# Mutating a minibinder against an archaeal Roadblock/LAMTOR2 domain protein

Target sequence: MSKKGIFEEMRKILVKLEETTPDVFASAIIRKDGLIVASAVPEEVNKRVFAAMAASALGASSRALKELKQGNLKRLLVEGEGGQMVLMEAGQLVLTTLIRKDANLGLVFMNLEKVVDELKKYA

Starting binder, 69 residues: HLTRRERNKQAAIRALKGQIEHIKTLKRATAKQSEEDDGEDQAQDQEVLRLLSQQEAALKKALRAVQAL

This is the structural model for those sequences.
């Protein structure tokens, strides 16, 4: 399978995530260095900034947990007044999402975990 | 052996230095991608580089402040 075929399969996973989880309105699969592997983001979202800032936040948060002896990061939730950003690691890949402020986070996390499990076959 | 205050100071220094190196890694990856990009993608890459440079400068300022304690 070509790399373009793998990236397209990942994009389809993101599209399906957003279809089955309406509270997730933007998603991307990124490398830990901030580069995008696949994305399903609205045009008004600057996807390169989204990915890079997510990678930066992940690095800072992971370091904080290490220094505080709280173990490896499981997920990062950033809650703002307009919504949430959630990052989850899948090996060397990172699932990053933007979530509406009124979301059912329990259901969202369950669906994100399914996507992370699916992504591990490509990591 | 270090006191609790000194251990906390050294932990902060390690975390700041680690994040600075992480930001530099993000900048290198973006710069390499920008060599292949054009148009709007390249403009987005330049915005990323600008924002990461701002973060790096802020982290370096914080590092200097902690080192002076």
């Amino acid at each position: 399978m070509s790399k373009k075929g793998i990236f397209e399969e990942m994009r389809k996973i993101l599209v399906k995530l957003e279809e089955t989880t309406p509270d997730v309105f933007a998603s991307a699969i990124i490398r830990k260095d901030g580069l995008i592997v696949a994305s399903a983001v609205p045009e008004e979202v600057n996807k390169r900034v989204f990915a890079a800032m997510a990678a930066s936040a992940l690095g800072a948060s992971s370091r904080a947990l290490k220094e505080l002896k709280q173990g490896n990061l499981k997920r990062l939730l950033v809650e703002g007044e307009g919504g949430q950003m959630v990052l989850m690691e899948a090996g060397q890949l990172v699932l990053t999402t933007l979530i509406r402020k009124d979301a059912n986070l329990g259901l969202v996390f369950m669906n994100l975990e399914k996507v992370v499990d699916e992504l591990k076959k490509y990591a | 052996h270090l006191t609790r205050r000194e251990r906390n100071k050294q932990a902060a220094i390690r975390a700041l230095k680690g994040q600075i190196e992480h930001i530099k890694t993000l900048k290198r990856a973006t710069a390499k991608q920008s060599e292949e990009d054009d148009g709007e993608d390249q403009a987005q890459d330049q915005e990323v580089l600008r924002l990461l440079s701002q973060q790096e400068a802020a982290l370096k300022k914080a590092l200097r402040a902690v080192q002076a304690l």

The target site comprised a helical surface running from Lys47 to Glu67, together with loop residues Lys32 to Leu35 and Asn46. The binder approached it with two helices and a loop. All structures and binding outcomes were computed, and none was tested experimentally.

Each trial modified the best design so far, called the parent sequence. Residues belong to the binder unless assigned to the target.

## Trial 1

With Ala11Arg/Arg14Met/Glu47Arg introduced, predicted affinity fell sharply. No reliable complex emerged. In helix 1, Ala11 had grazed target Glu67 and Arg14 had formed a salt bridge with it, which methionine cannot do. Glu47, in helix 2, had rested against target Val49.

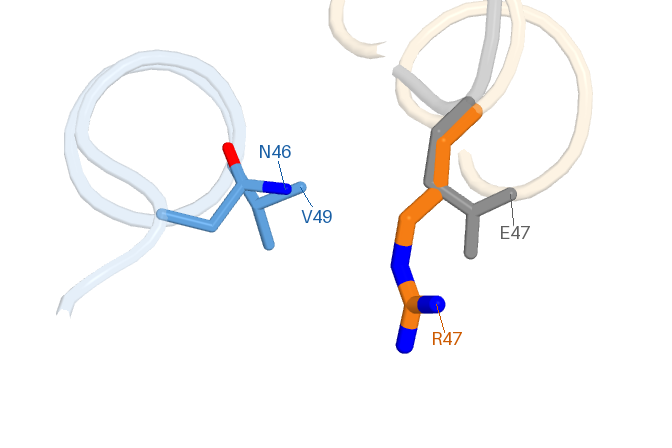
Glu47Arg beside target Asn46 and Val49, with the old side chain gray, the new one orange and target residues blue. In every panel, a dashed line is a polar contact in that particular model; a bond that most other predictions lack is treated as absent in the text.

## Trial 2

Variant Ala29Asn/Gln44Asn showed a predicted affinity loss, and its placement was uncertain. Ala29 had packed against target Asp33 and Leu35, and Gln44 against target Asn46 and Arg48. Added polarity beside the leucine or shorter reach at position 44 may have been responsible.

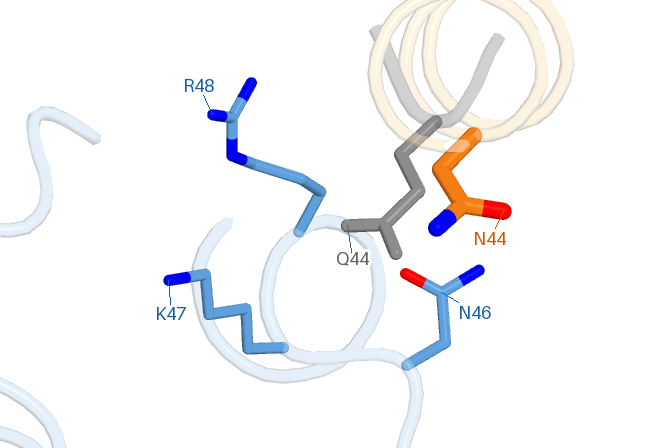
Gln44Asn with target Asn46, Lys47 and Arg48.

## Trial 3

Ile23Leu roughly tied with the parent sequence in predicted binding and was not retained. Both isomers only brushed target Ser56, suggesting a peripheral role for this helix 1 position.

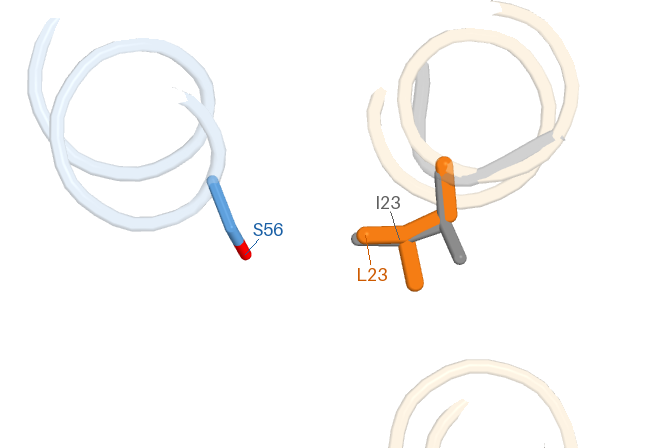
Ile23Leu with target Ser56.

## Trial 4

With Arg14Tyr/Ala29Met introduced, modelled affinity dropped steeply. The binder could not be placed with confidence. Tyrosine lacked the charge to pair with target Glu67, while methionine added bulk where alanine had fitted against target Asp33 and Leu35.

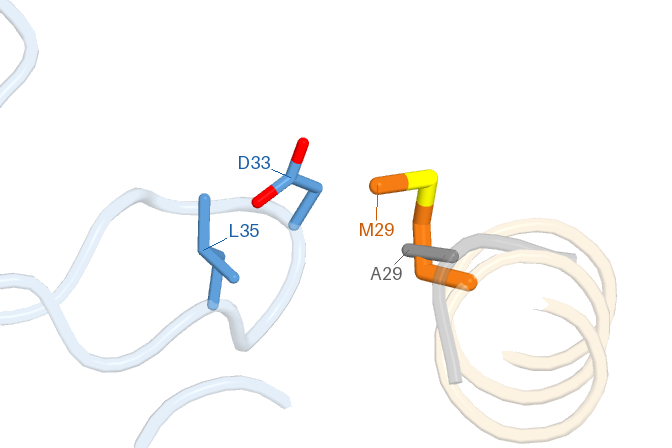
Ala29Met with target Asp33 and Leu35.

## Trial 5

Variant Arg14Tyr/Gln33Glu produced a large predicted affinity loss, with no dependable binding geometry. The partner of target Glu67 was again removed. Gln33 had packed on target Leu35, a nonpolar neighbor that might disfavor glutamate.

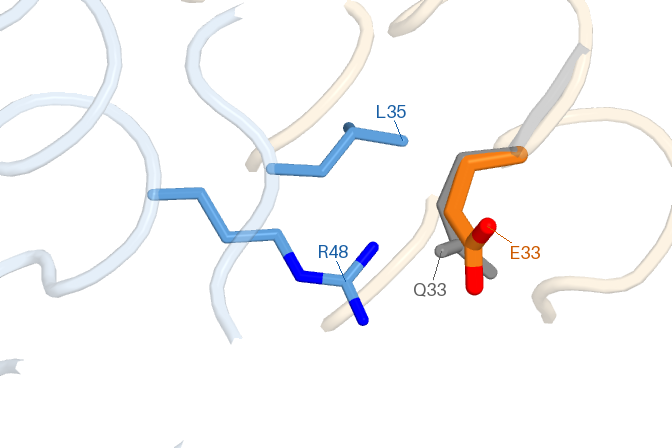
Gln33Glu with target Leu35 and Arg48.

## Trial 6

Gly18Arg/Asp37Glu/Gln55Met trailed the parent sequence widely in predicted binding. Its orientation was unresolved. The Gly18 backbone had hydrogen-bonded to target Arg63, so an arginine here risked crowding and repulsion. Glutamate lengthened loop residue Asp37, which had paired with target Arg48, and methionine could not replace the hydrogen bond from Gln55 to target Ser56.

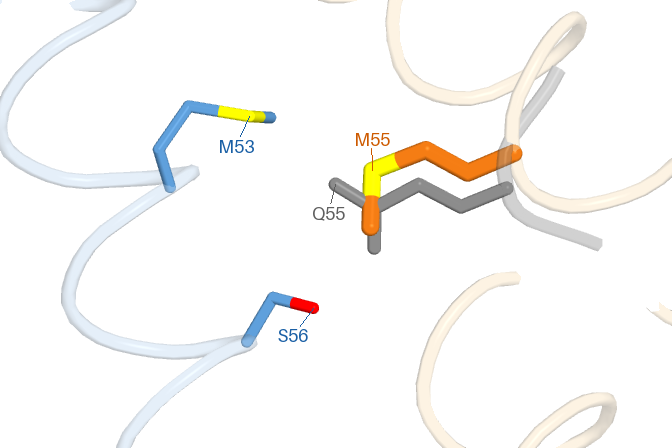
Gln55Met with target Met53 and Ser56.

## Trial 7

With Thr3Ser/Ala15Phe/Ser53Gly introduced, predicted affinity rose, and the variant became the parent sequence. Ala15 had scarcely reached target Arg63 and Glu67, whereas Phe15 packed against target Ala60, Arg63 and Ala64. Positions 3 and 53 made no stable target contact before or after. Covering the small alanines with an aromatic ring was the likeliest benefit, although it was not tested alone. Gln19 lost its hydrogen bond to the target Ser56 side chain.

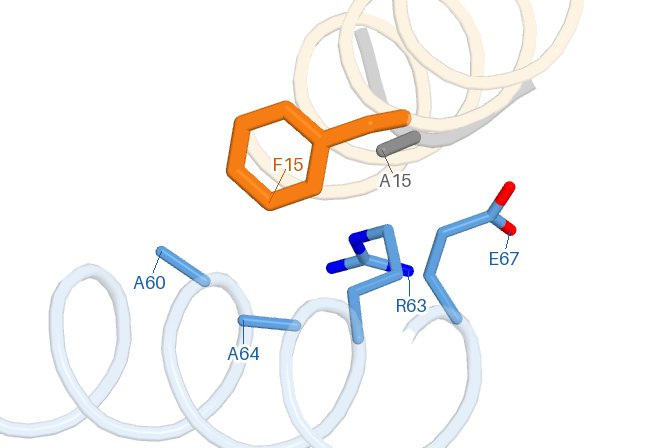
Ala15Phe with target Ala60, Arg63, Ala64 and Glu67.

## Trial 8

Variant Phe15Asp/Val48Met suffered a large predicted affinity loss. No trustworthy complex was obtained. Aspartate put a charge on the largely nonpolar patch that Phe15 had covered, and methionine may have fitted poorly where Val48 had nestled against target Arg48, Val49 and Ala52.

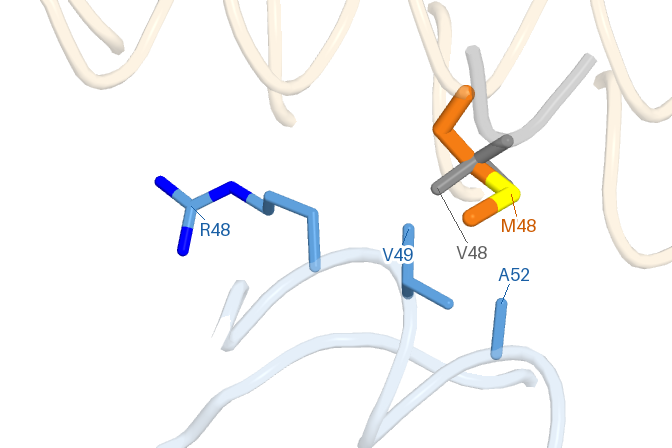
Val48Met with target Arg48, Val49 and Ala52.

## Trial 9

Phe15Glu/Ala29Met/Gln33Leu fell far behind the parent sequence in computed binding. Its docking was uncertain. An acid again replaced the ring, this time near target Glu67, and position 29 grew beside the target loop. Gln33 had made only glancing contact with target Leu35 and Arg48 in this parent.

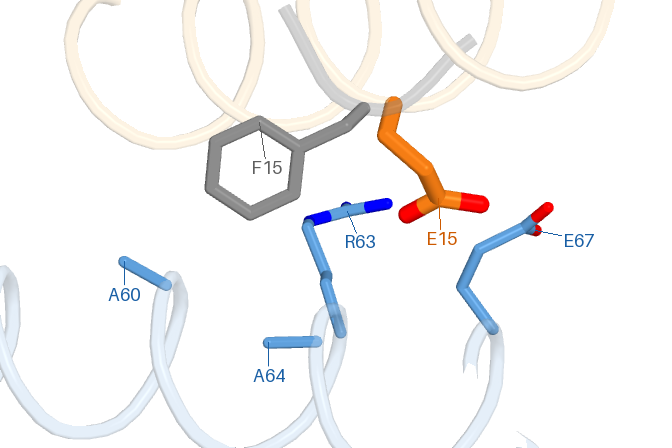
Phe15Glu with target Ala60, Arg63, Ala64 and Glu67.

## Trial 10

With Arg14Tyr/Gln44Trp introduced, predicted affinity fell markedly. No confident arrangement was found. Tryptophan may have been too bulky for the place Gln44 held against target Asn46 and Arg48. Every variant that uncharged position 14 had fared much worse, implicating the salt bridge to target Glu67, though each carried other mutations.

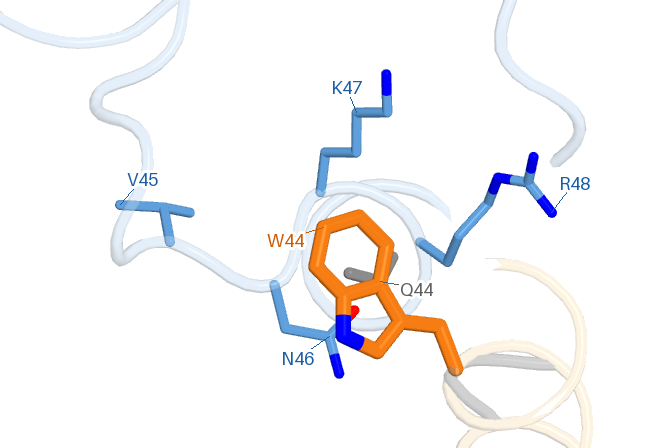
Gln44Trp with target Val45, Asn46, Lys47 and Arg48.

## Trial 11

Variant Leu26Met gave a predicted affinity gain and was carried forward. Met26, in helix 1, kept the leucine's packing on target Asp33, Ala55 and Ser56 and also reached target Ala52. The longer, unbranched chain presumably fitted better between the target's loop and helix.

Other contacts shifted with it. His22 moved its hydrogen bond from the backbone of target Ala55 to that of target Lys32. Gln19 regained its bond to target Ser56, Gln44 bonded to the backbone of target Arg48, and Leu52 left target Met53.

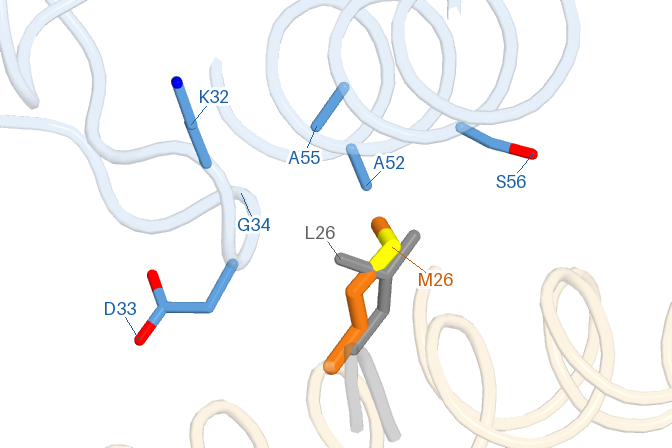
Leu26Met with target Lys32, Asp33, Gly34, Ala52, Ala55 and Ser56.

## Trial 12

Ile23Leu/Leu51Gly/Gln55Phe lost to the parent sequence in predicted binding. Leu23 still grazed target Ser56. In helix 2, Gly51 gave up packing on target Val49, and Phe55 lost the hydrogen bond to target Ser56 without finding another stable contact. Gln19 and Met26 also disengaged from that serine, although Gln19 gained packing on target Arg63. Since Ile23Leu alone had been neutral, the helix 2 mutations were the probable cause.

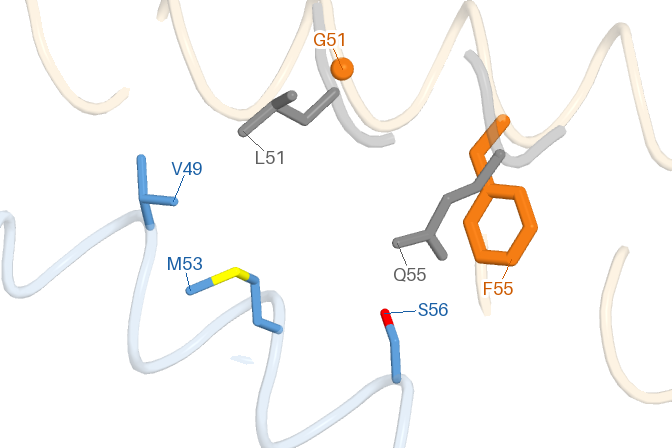
Gln55Phe and Leu51Gly with target Val49, Met53 and Ser56.

## Trial 13

With Gln19Asn/Ile23Leu/Lys27Gln introduced, predicted affinity held about steady, and the parent sequence stayed. Gln19 had hydrogen-bonded to target Ser56, Ala60 and Arg63. The shorter Asn19 kept only the bond to Arg63, while packing on that residue and Ala60, which suggested that the other bonds were dispensable. Position 23 remained marginal, and position 27 had no lasting target contact.

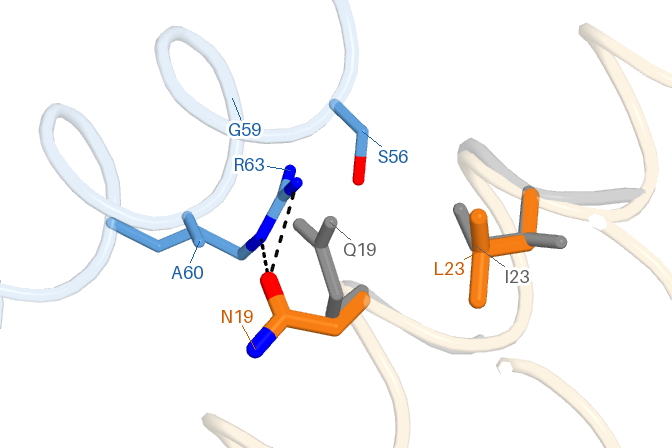
Gln19Asn and Ile23Leu with target Ser56, Gly59, Ala60 and Arg63.

## Trial 14

Variant Gln19Asn/Leu59Ala yielded a predicted affinity gain and became the parent sequence. Asn19 again retained only the hydrogen bond to target Arg63, and neither residue at position 59, in helix 2, engaged the target steadily. The contacts did not explain the gain, and neither mutation was tested alone.

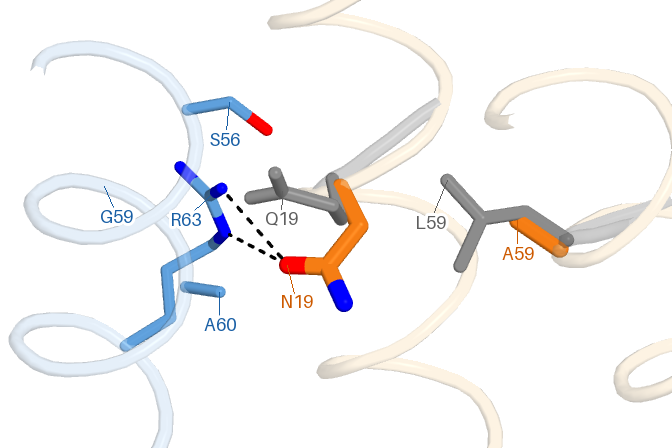
Gln19Asn and Leu59Ala with target Ser56, Gly59, Ala60 and Arg63.

## Trial 15

Gln44Leu was outperformed by the parent sequence in predicted binding. Leucine still packed on target Arg48, but lost the hydrogen bond to its backbone and the contact with target Asn46. His22 also lost a hydrogen bond to target Arg63. Position 44 therefore appeared to benefit from a polar amide as well as packing.

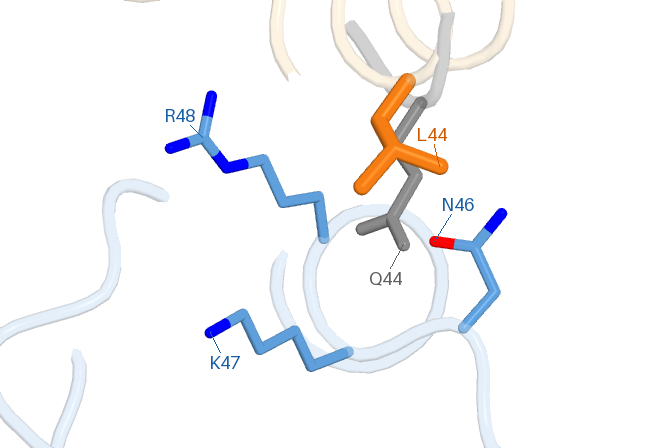
Gln44Leu with target Asn46, Lys47 and Arg48.

## Trial 16

With Phe15Leu/Asn19Asp/Asp41Asn introduced, expected affinity declined. Leu15 packed on target Arg63 and Glu67 but left target Ala60 and Ala64 uncovered. Asp19 turned the hydrogen bond with target Arg63 into a salt bridge, while Asn41, in helix 2, kept its packing but lost the salt bridge with target Arg48. Ala11 replaced Arg14 in packing on target Glu67, and His22 lost its bond to target Arg63. The new charge pair apparently did not offset these losses.

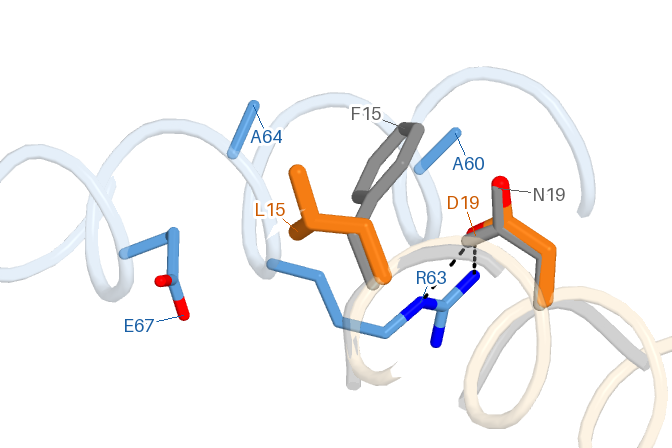
Phe15Leu and Asn19Asp with target Ala60, Arg63, Ala64 and Glu67.

## Trial 17

Variant Arg14Lys/Ala29Leu/Asp45Glu incurred a large predicted affinity loss. Each position nevertheless kept its contacts: Lys14 with target Glu67, Leu29 with target Asp33 and Leu35, and Glu45 with target Arg48. Elsewhere, Met26 lost target Ala52 and Ala55, and Asp37 lost its salt bridge to target Arg48, despite new contacts from Gln44 to that arginine and from Leu52 to target Met53. The larger residues at 29 and 45 may have displaced the binder. Every enlargement of Ala29 had accompanied a predicted loss, though never in isolation.

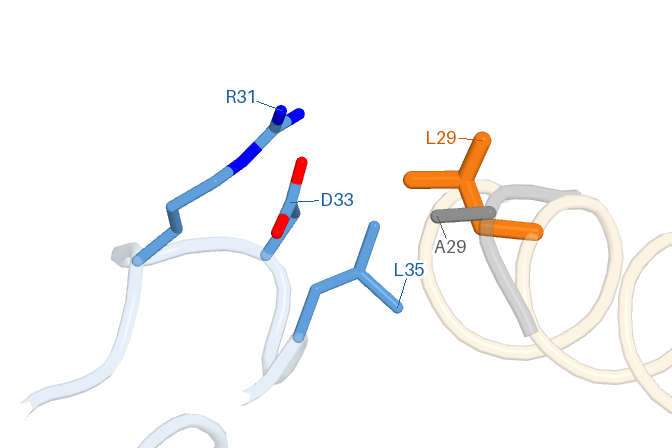
Ala29Leu with target Arg31, Asp33 and Leu35.

## Trial 18

Asn19Trp/Met26Ala ranked far below the parent sequence in predicted binding. Trp19 packed on target Ser56, Gly59 and Ala60 but gave up the hydrogen bond to target Arg63. Ala26 only skimmed target Asp33, probably leaving a gap where methionine had lain. His22 lost its bonds to target Lys32 and Arg63, and Arg14 its packing on target Glu67.

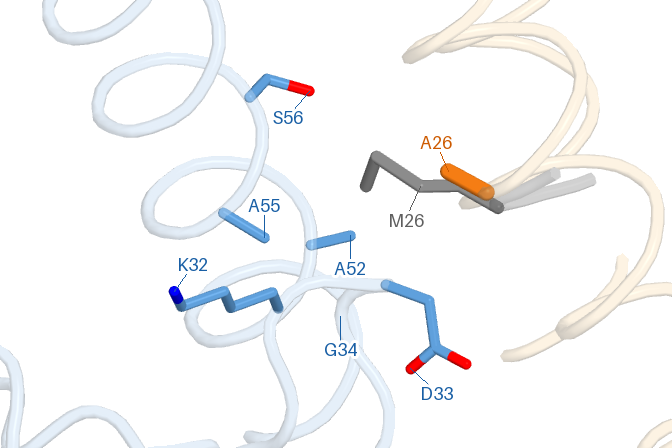
Met26Ala with target Lys32, Asp33, Gly34, Ala52, Ala55 and Ser56.

## Final design

The best design came from trial 14 and carried Thr3Ser/Ala15Phe/Gln19Asn/Leu26Met/Ser53Gly/Leu59Ala. Its interface was modelled with confidence, and its predicted binding was far better than that of the starting binder.

Final sequence: HLSRRERNKQAAIRFLKGNIEHIKTMKRATAKQSEEDDGEDQAQDQEVLRLLGQQEAAAKKALRAVQAL

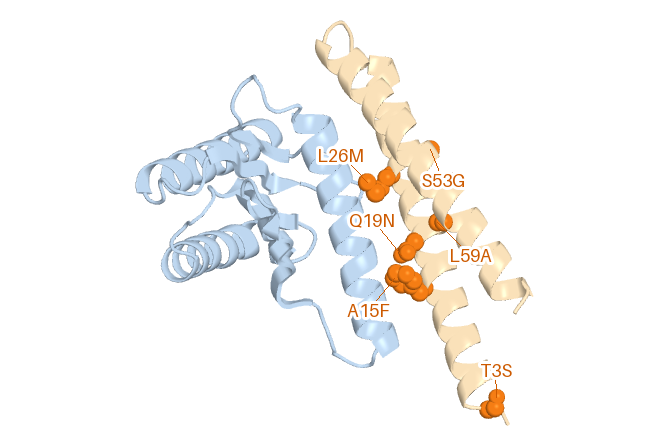
The final complex, with the target pale blue, the binder pale orange and side chains that differ from the start as orange spheres.

## What the predictions favored

In helix 1, the predictions favored Arg14 paired with target Glu67, an aromatic ring at 15 over target Ala60 and Ala64, and a small alanine at 29 against the target loop. Methionine at 26, reaching from target Asp33 to Ala52, was the only improvement isolated by a single mutation. Target Arg63 was met by an amide at 19 and by His22, which also bonded to the backbone of target Lys32.

In the loop and helix 2, the favored arrangement surrounded target Arg48 with Asp37, Asp41, Asp45 and Gln44. Val48 and Leu51 covered the nonpolar surface around target Val49, and Gln55 hydrogen-bonded to target Ser56.

The predictions argued most directly against replacing Gln44 with leucine. Combined mutations also cautioned against uncharged residues at 14, acids at 15, larger residues at 29, truncation at 26 or 51, and hydrophobic residues at 55. Overall, they favored close packing over the target's alanines while keeping polar partners for its charged residues.